# Fitting a minibinder to an IclR-ED domain

The surface covered by this binder had a nonpolar centre, formed largely by beta strands, with a helix rich in glutamates on one side and a loop carrying an arginine on another. It belonged to the IclR-ED domain of the p-hydroxybenzoate hydroxylase transcriptional activator from Acinetobacter baylyi.

Target sequence: LPKVAQSFLNLLCAQTSLTFSIVVLDEHEVVPVARSYLPQQDNLRVSPYGMHLGNRLPAHATSTGKVLLSVLDREVQIEWIEKYGLKRLTPYTITDEHTFLETLDAVRQSDYCLSTEEHELGLIAIAVPVLNAQGLTIAALNCMSQTNRVQPQYLIDQVLPLLRNTANELRNLV

The 80-residue minibinder met this surface mainly through its first and third helices.

Starting sequence: MSRRRRFRRQLRRQRVAQLRFIMRLYGGADDDDDDEDSLDLDAARAFAERLRKKGVKTPKDMMRMVDRVEEDDAADAAED

The predicted pose of the binder on its target:
Amino acid sequence: LPKVAQSFLNLLCAQTSLTFSIVVLDEHEVVPVARSYLPQQDNLRVSPYGMHLGNRLPAHATSTGKVLLSVLDREVQIEWIEKYGLKRLTPYTITDEHTFLETLDAVRQSDYCLSTEEHELGLIAIAVPVLNAQGLTIAALNCMSQTNRVQPQYLIDQVLPLLRNTANELRNLV
Amino acid sequence: MSRRRRFRRQLRRQRVAQLRFIMRLYGGADDDDDDEDSLDLDAARAFAERLRKKGVKTPKDMMRMVDRVEEDDAADAAED
Repeated sequence: LPKVAQSFLNLLCAQTSLTFSIVVLDEHEVVPVARSYLPQQDNLRVSPYGMHLGNRLPAHATSTGKVLLSVLDREVQIEWIEKYGLKRLTPYTITDEHTFLETLDAVRQSDYCLSTEEHELGLIAIAVPVLNAQGLTIAALNCMSQTNRVQPQYLIDQVLPLLRNTANELRNLV
Repeated sequence: MSRRRRFRRQLRRQRVAQLRFIMRLYGGADDDDDDEDSLDLDAARAFAERLRKKGVKTPKDMMRMVDRVEEDDAADAAED
């Protein structure tokens, strides 16, 4: 199964030249558990955001974290915020509890999250939930890039359908 | 049920589902059990250790998540 899931991620990478990961929630952080790699023979410089399994990012400031938090009961979301906080990382981080809960509602309704520069300036990401056979959200599948390389509308119009299809393929395997 | 217990139980349910997913993702045997809230913690640890010995990079995070399930179970038992 790792080779099959890795093959899906690498195919997405080959089609788009973007970086894709499967991510899970752990306390206040998100953790990539699988990641595409570009089989780069030259040119692509390592970016911290895309190249190392085990990098942990704050859940509230990431597209994947918001997807994974969006499926929790409202009272659990409130307790999560009280326990861990909404620490400001950039001027664009959502730090107001009411605004954050509204954001989680929108993510739950649309089944995707676009996050622009919330944990690091210059980074943009889009994520969708990965469900198991019982319909439970068990991970998030994301694409991350730079704001100077990709427009948000491209992620929504071109990448999101690919993410949704791949998440559905993963559901069929698990 | 208290707010803290409800919080722990939902987060535990999610964490267990994620661990089962990671095990399937890396080729581990999946339980036939229909209960998604069920996880054999000793088996999950043994699986993570096998991945570590093969040089896979994910097992440290998996072990941390298993430890948290045990902590949540202990906290729930103390409230009983």

Every structure and binding effect here was computed, not measured. Each round mutated the binder that was then the running best and was judged against it.

## Helix 1, from the strands to the acidic helix

Round 1 tried F21->Y/L25->M and left predicted affinity about level. Binder Y21 kept the phenylalanine's contacts with target I138 and A139 but lost I22 and V174. Binder M25 settled against target A5 and V33, which leucine had only grazed. The effects may have cancelled, and the starting design stayed.

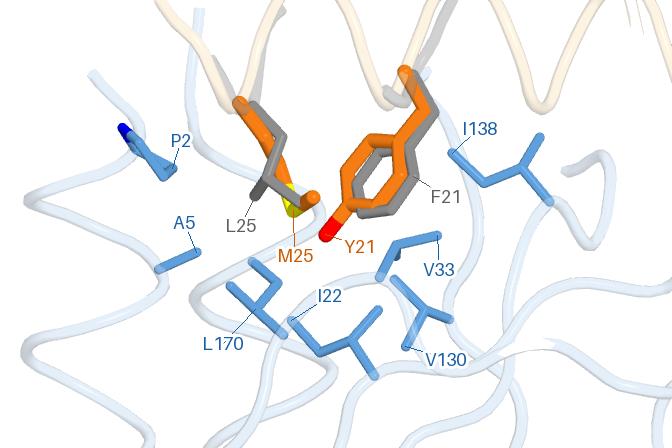
F21->Y and L25->M near target A5, I22, V33 and I138, with old side chains gray, new ones orange and target residues blue. Only one of the repeated predictions is pictured each time, with dashes for its possible hydrogen bonds; the discussion ignores those that don't recur across predictions.

Round 2, F7->R/Q18->S/R45->K, gave a slight predicted loss. Binder R7 formed salt bridges with target E75 and E79 but gave up the ring's contacts with W80 and K83. Binder S18 hydrogen-bonded to the backbone of target I138 instead of L25, while position 45 stayed off the interface. Reduced packing may have outweighed the new charge pairs.

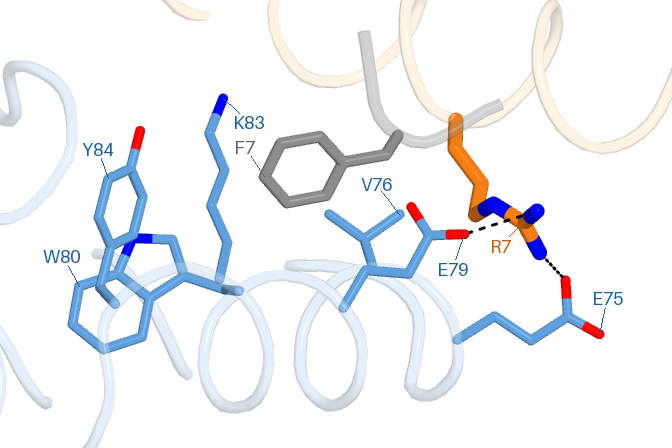
F7->R beside target E75, V76, E79, W80 and K83.

In round 3, R6->Y/A17->S/L25->F scored slightly above the start and became the running best. Binder F25 rested on target A5, I22 and A34, a nonpolar patch plausibly easier for a ring to reach. Binder Y6 traded a salt bridge with target E75 for a hydrogen bond to D73 and contact with V76, while binder S17 hardly reached target I138. No single mutation could take the credit.

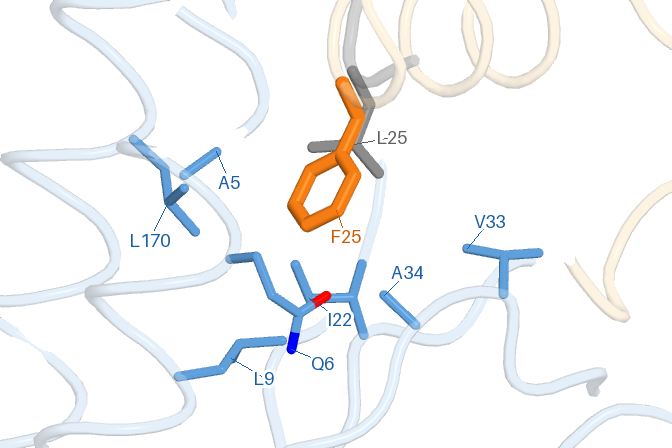
L25->F among target A5, I22 and A34.

Round 4 brought F7->N/L11->V/S17->W, and predicted affinity fell. Binder N7 hydrogen-bonded to target E79 but lost W80 and K83. Binder V11 made little contact, though W17 gained target L136 and I138. Both replacements of binder F7 had thus accompanied losses, suggesting that its ring mattered, although neither was tested alone.

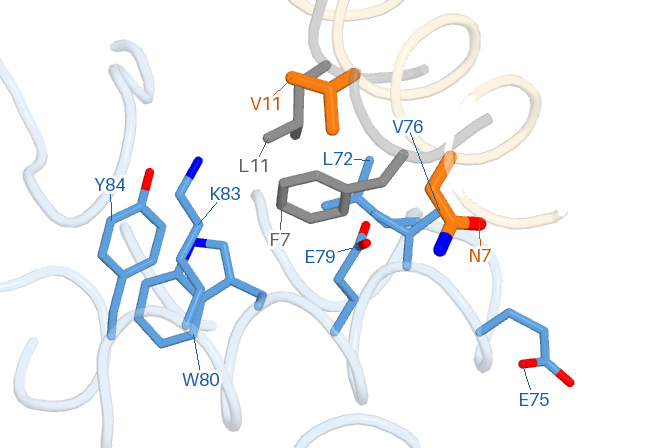
F7->N and L11->V with target L72, V76, E79 and W80.

With F25->L/E36->P, round 5 scored about even with the running best and was not kept. Binder L25 lay against target P2 and A5, releasing I22 and A34. Proline removed the binder loop's hydrogen bond to target N132 and its contact with L136. Neither original side chain seemed essential.

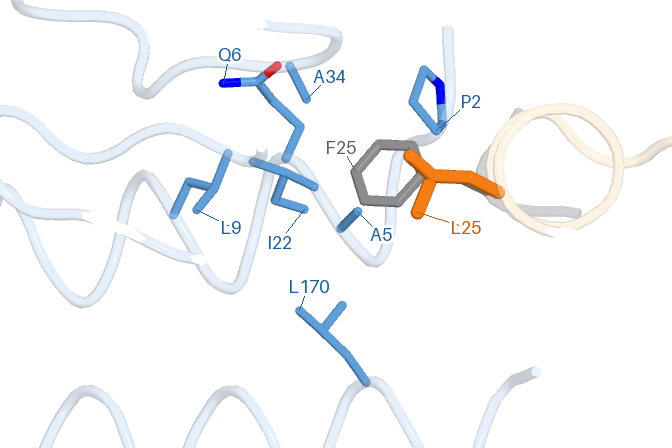
F25->L near target P2, A5, I22 and A34.

## The binder loop and helix 3

Round 6, R24->L/E36->P/D61->S, was predicted to weaken binding. Binder L24 still touched target V174, but P36 lost the bond to target N132, and S61 lost the salt bridge to target R56 and most contact with V31. Since proline had just been tolerated, suspicion fell on the other mutations or their combination.

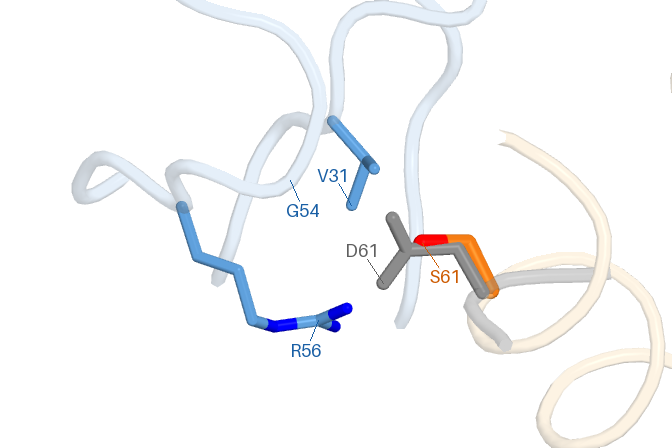
D61->S beside target V31, G54 and R56.

Round 7 paired E36->T/D61->W, for a predicted loss. Binder T36 gave up the bond to target N132. Binder W61 spread over target V24, D26, V31 and V33 without the bridge to R56, while binder M65 and R68 lost packing against target V24 and E27, respectively. The bulky ring may have unsettled helix 3.

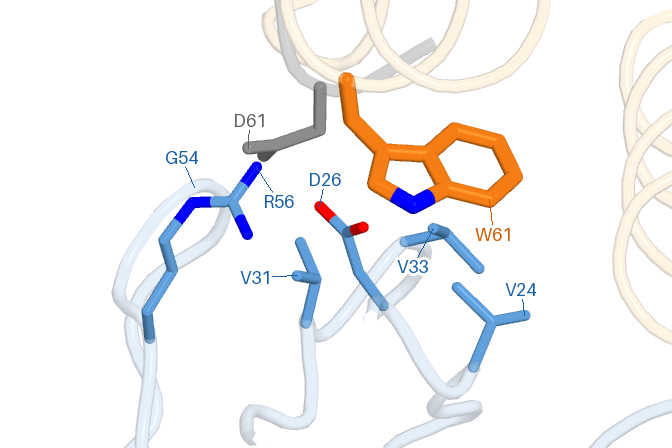
D61->W with target V24, D26, V31, V33 and R56.

For E36->D/T58->G/R64->K in round 8, predicted affinity hardly moved, and the running best stood. Binder D36 kept the bond to target N132, and K64 remained a positive charge near target R56. Glycine surrendered both packing and a backbone hydrogen bond with target V33. A new salt bridge from binder R15 to target D26 perhaps compensated.

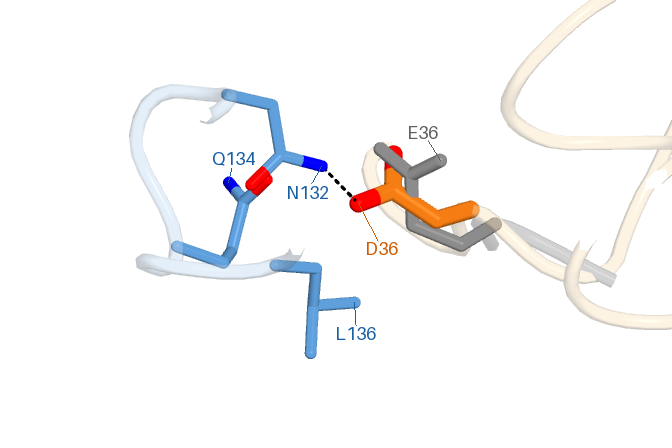
E36->D near target N132, Q134 and L136.

## Both helices over the central strands

Round 9 introduced Q14->M/T58->I, a predicted gain that became the running best. Binder M14 exchanged a hydrogen bond to the backbone of target L68 for packing against target L25. Binder I58 stayed on target V33 without threonine's hydrogen bond. Nonpolar side chains plausibly suited these nonpolar partners, though binder Q10 also regained target L72 and the D73 backbone, and the contributions could not be separated.

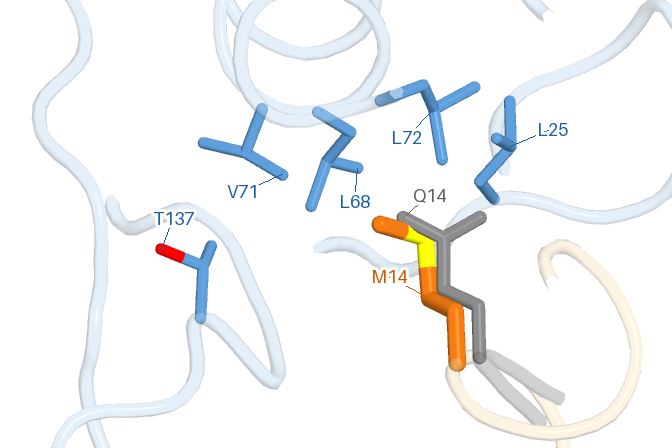
Q14->M among target L25, L68 and L72.

After R15->K/Q18->W/D61->K in round 10, the design was far less likely to bind, by the model. Binder K15 gained a salt bridge with target E27, but W18 lost glutamine's bond to the target L25 backbone and its contact with I138. Binder K61 reached the backbone of target P32, yet replaced the acidic partner of target R56 with a positive charge. Either the bulk at 18 or this charge reversal could have been costly.

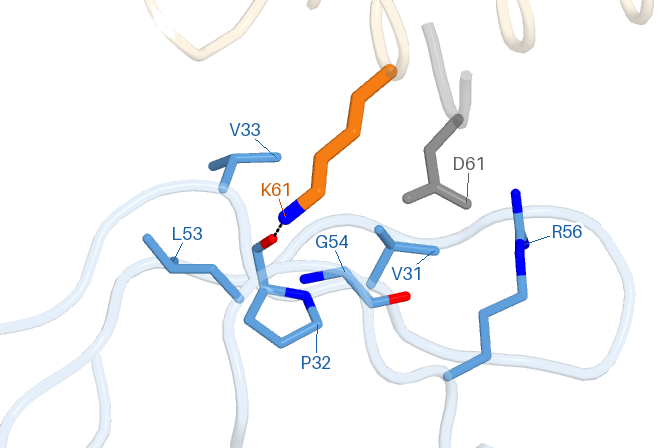
D61->K beside target V31, P32, V33 and R56.

Round 11, L11->M/S17->A/D61->S, produced no clear predicted change and was set aside. Binder M11 reached target W80 as well as L72, and A17 touched target I138 as serine had. Binder S61 hydrogen-bonded to target R56, suggesting that the salt bridge there was dispensable.

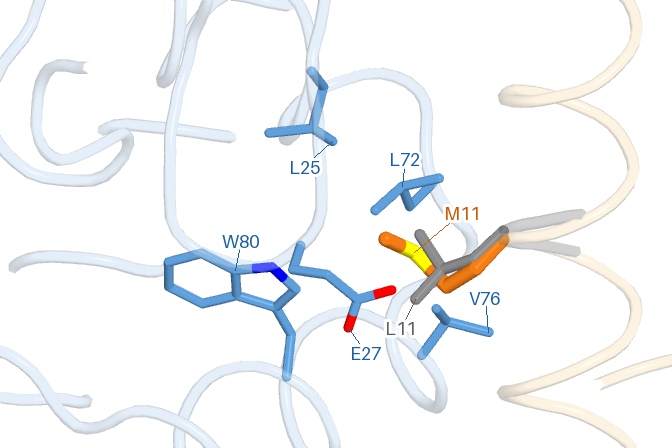
L11->M near target L72, V76 and W80.

Round 12 tested K57->P/I58->P/D61->E and scored alongside the running best, which stayed. The prolines lay against target L53 and V33. Binder E61 kept target V31 but bonded to the G54 backbone instead of pairing with R56. Proline often fits at the start of a helix, which may explain the tolerance.

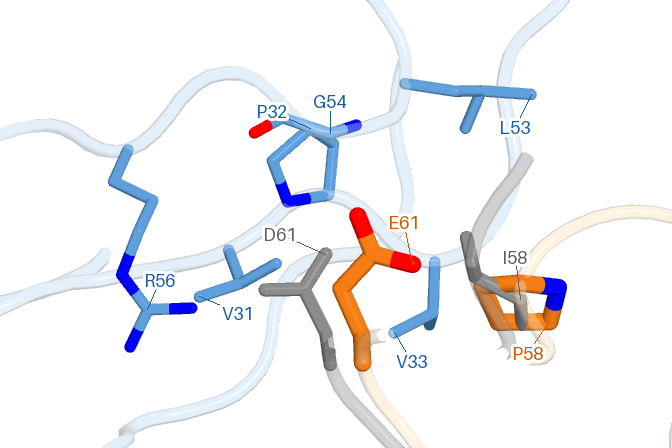
I58->P and D61->E with target V31, V33, G54 and R56.

## The ends of helix 1 and the adjoining loop

In round 13, Y6->R/D32->L/D61->S was predicted to strengthen binding and was carried forward. Binder R6 recovered its salt bridge with target E75, letting go of D73 and V76. Binder L32 made no lasting contact, and S61 only brushed the target. Arginine beside an acidic helix offered a reasonable explanation, but an uncertain one, since round 3 had gained slightly while removing it. Serine's presence here also made R24->L more suspect in round 6, though the contacts did not show why.

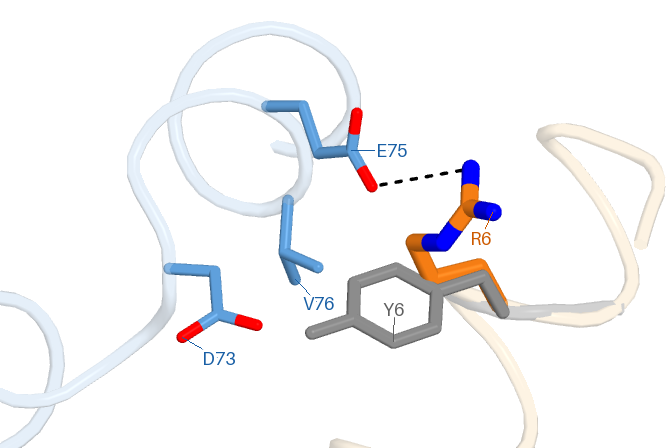
Y6->R beside target D73, E75 and V76.

Round 14 combined L11->M/E36->P, and predicted affinity held roughly steady, so neither was retained. Methionine again added target W80, while proline kept the loop against target Q134. Elsewhere, binder R13 and F21 lost target L136 and V174, respectively. As in round 11, extra reach at position 11 brought no evident benefit.

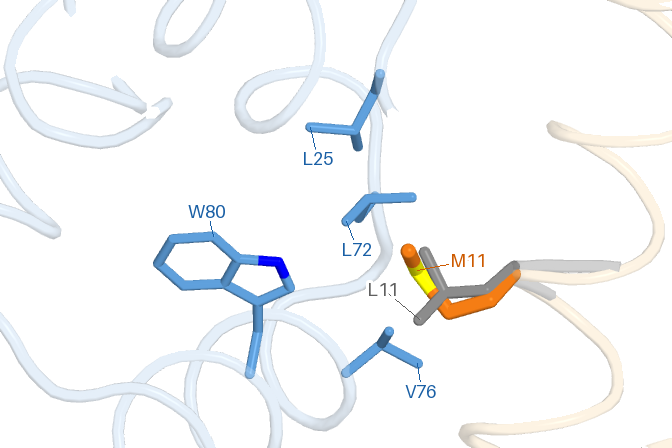
L11->M among target L25, L72, V76 and W80.

Round 15, F25->L/L32->D/E36->P, gave neither a clear predicted gain nor a loss, leaving the running best in place. Binder L25 only skimmed the patch around target A5, P36 left target Q134, and position 32 stayed clear. New salt bridges from binder R15 to target D26 and E27 may have offset the lost packing. The result also argued against binder L32 having driven round 13.

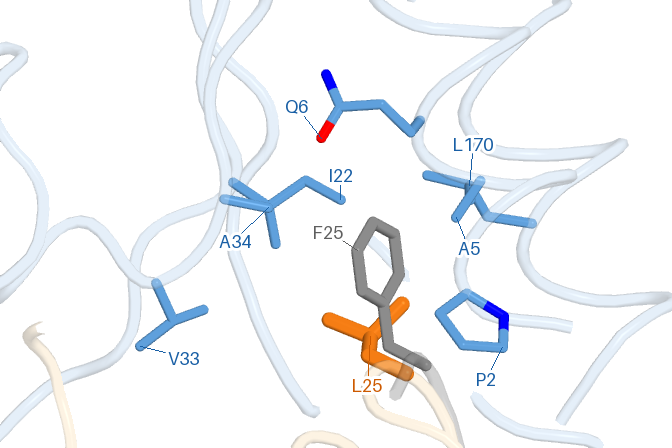
F25->L with target A5, I22, V33 and A34.

## The whole interface

The best design overall came from round 13. It scored far above the start, with a confidently predicted interface, and carried Q14->M/A17->S/L25->F/D32->L/T58->I/D61->S.

Final sequence: MSRRRRFRRQLRRMRVSQLRFIMRFYGGADDLDDDEDSLDLDAARAFAERLRKKGVKIPKSMMRMVDRVEEDDAADAAED

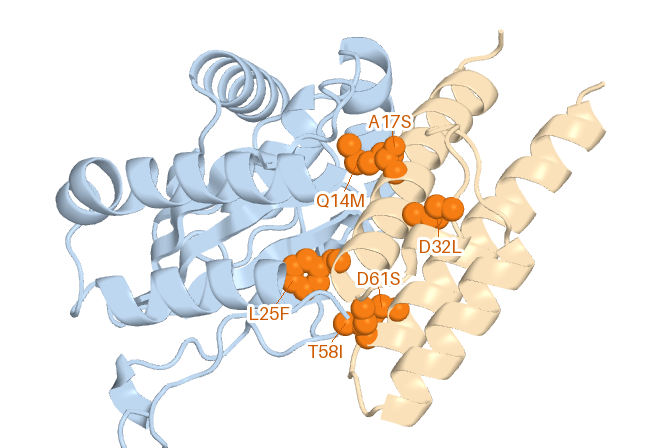
The final complex, with the target pale blue, the binder pale orange and side chains that differ from the start as orange spheres.

The predictions favored a binder with a largely nonpolar centre and complementary charges at its edges. On helix 1, that meant arginines at 3 and 6 facing the target's glutamates, an aromatic F7 against target V76 and W80, and a glutamine at 18 able to bond to the target L25 backbone. Binder M14, F21 and F25 supplied nonpolar packing, although leucine served comparably at 25. On helix 3, nonpolar I58 and M65 covered target V33 and V24, while binder R68 paired with target E27. Position 61 accepted serine or an acid, and loop positions 32 and 36 appeared to matter little.

The predictions disfavored designs with polar replacements for binder F7, serine or tryptophan at 18, tryptophan or lysine at 61, and possibly leucine at 24. Because every mutation came with others, each of these preferences remained an inference from combinations.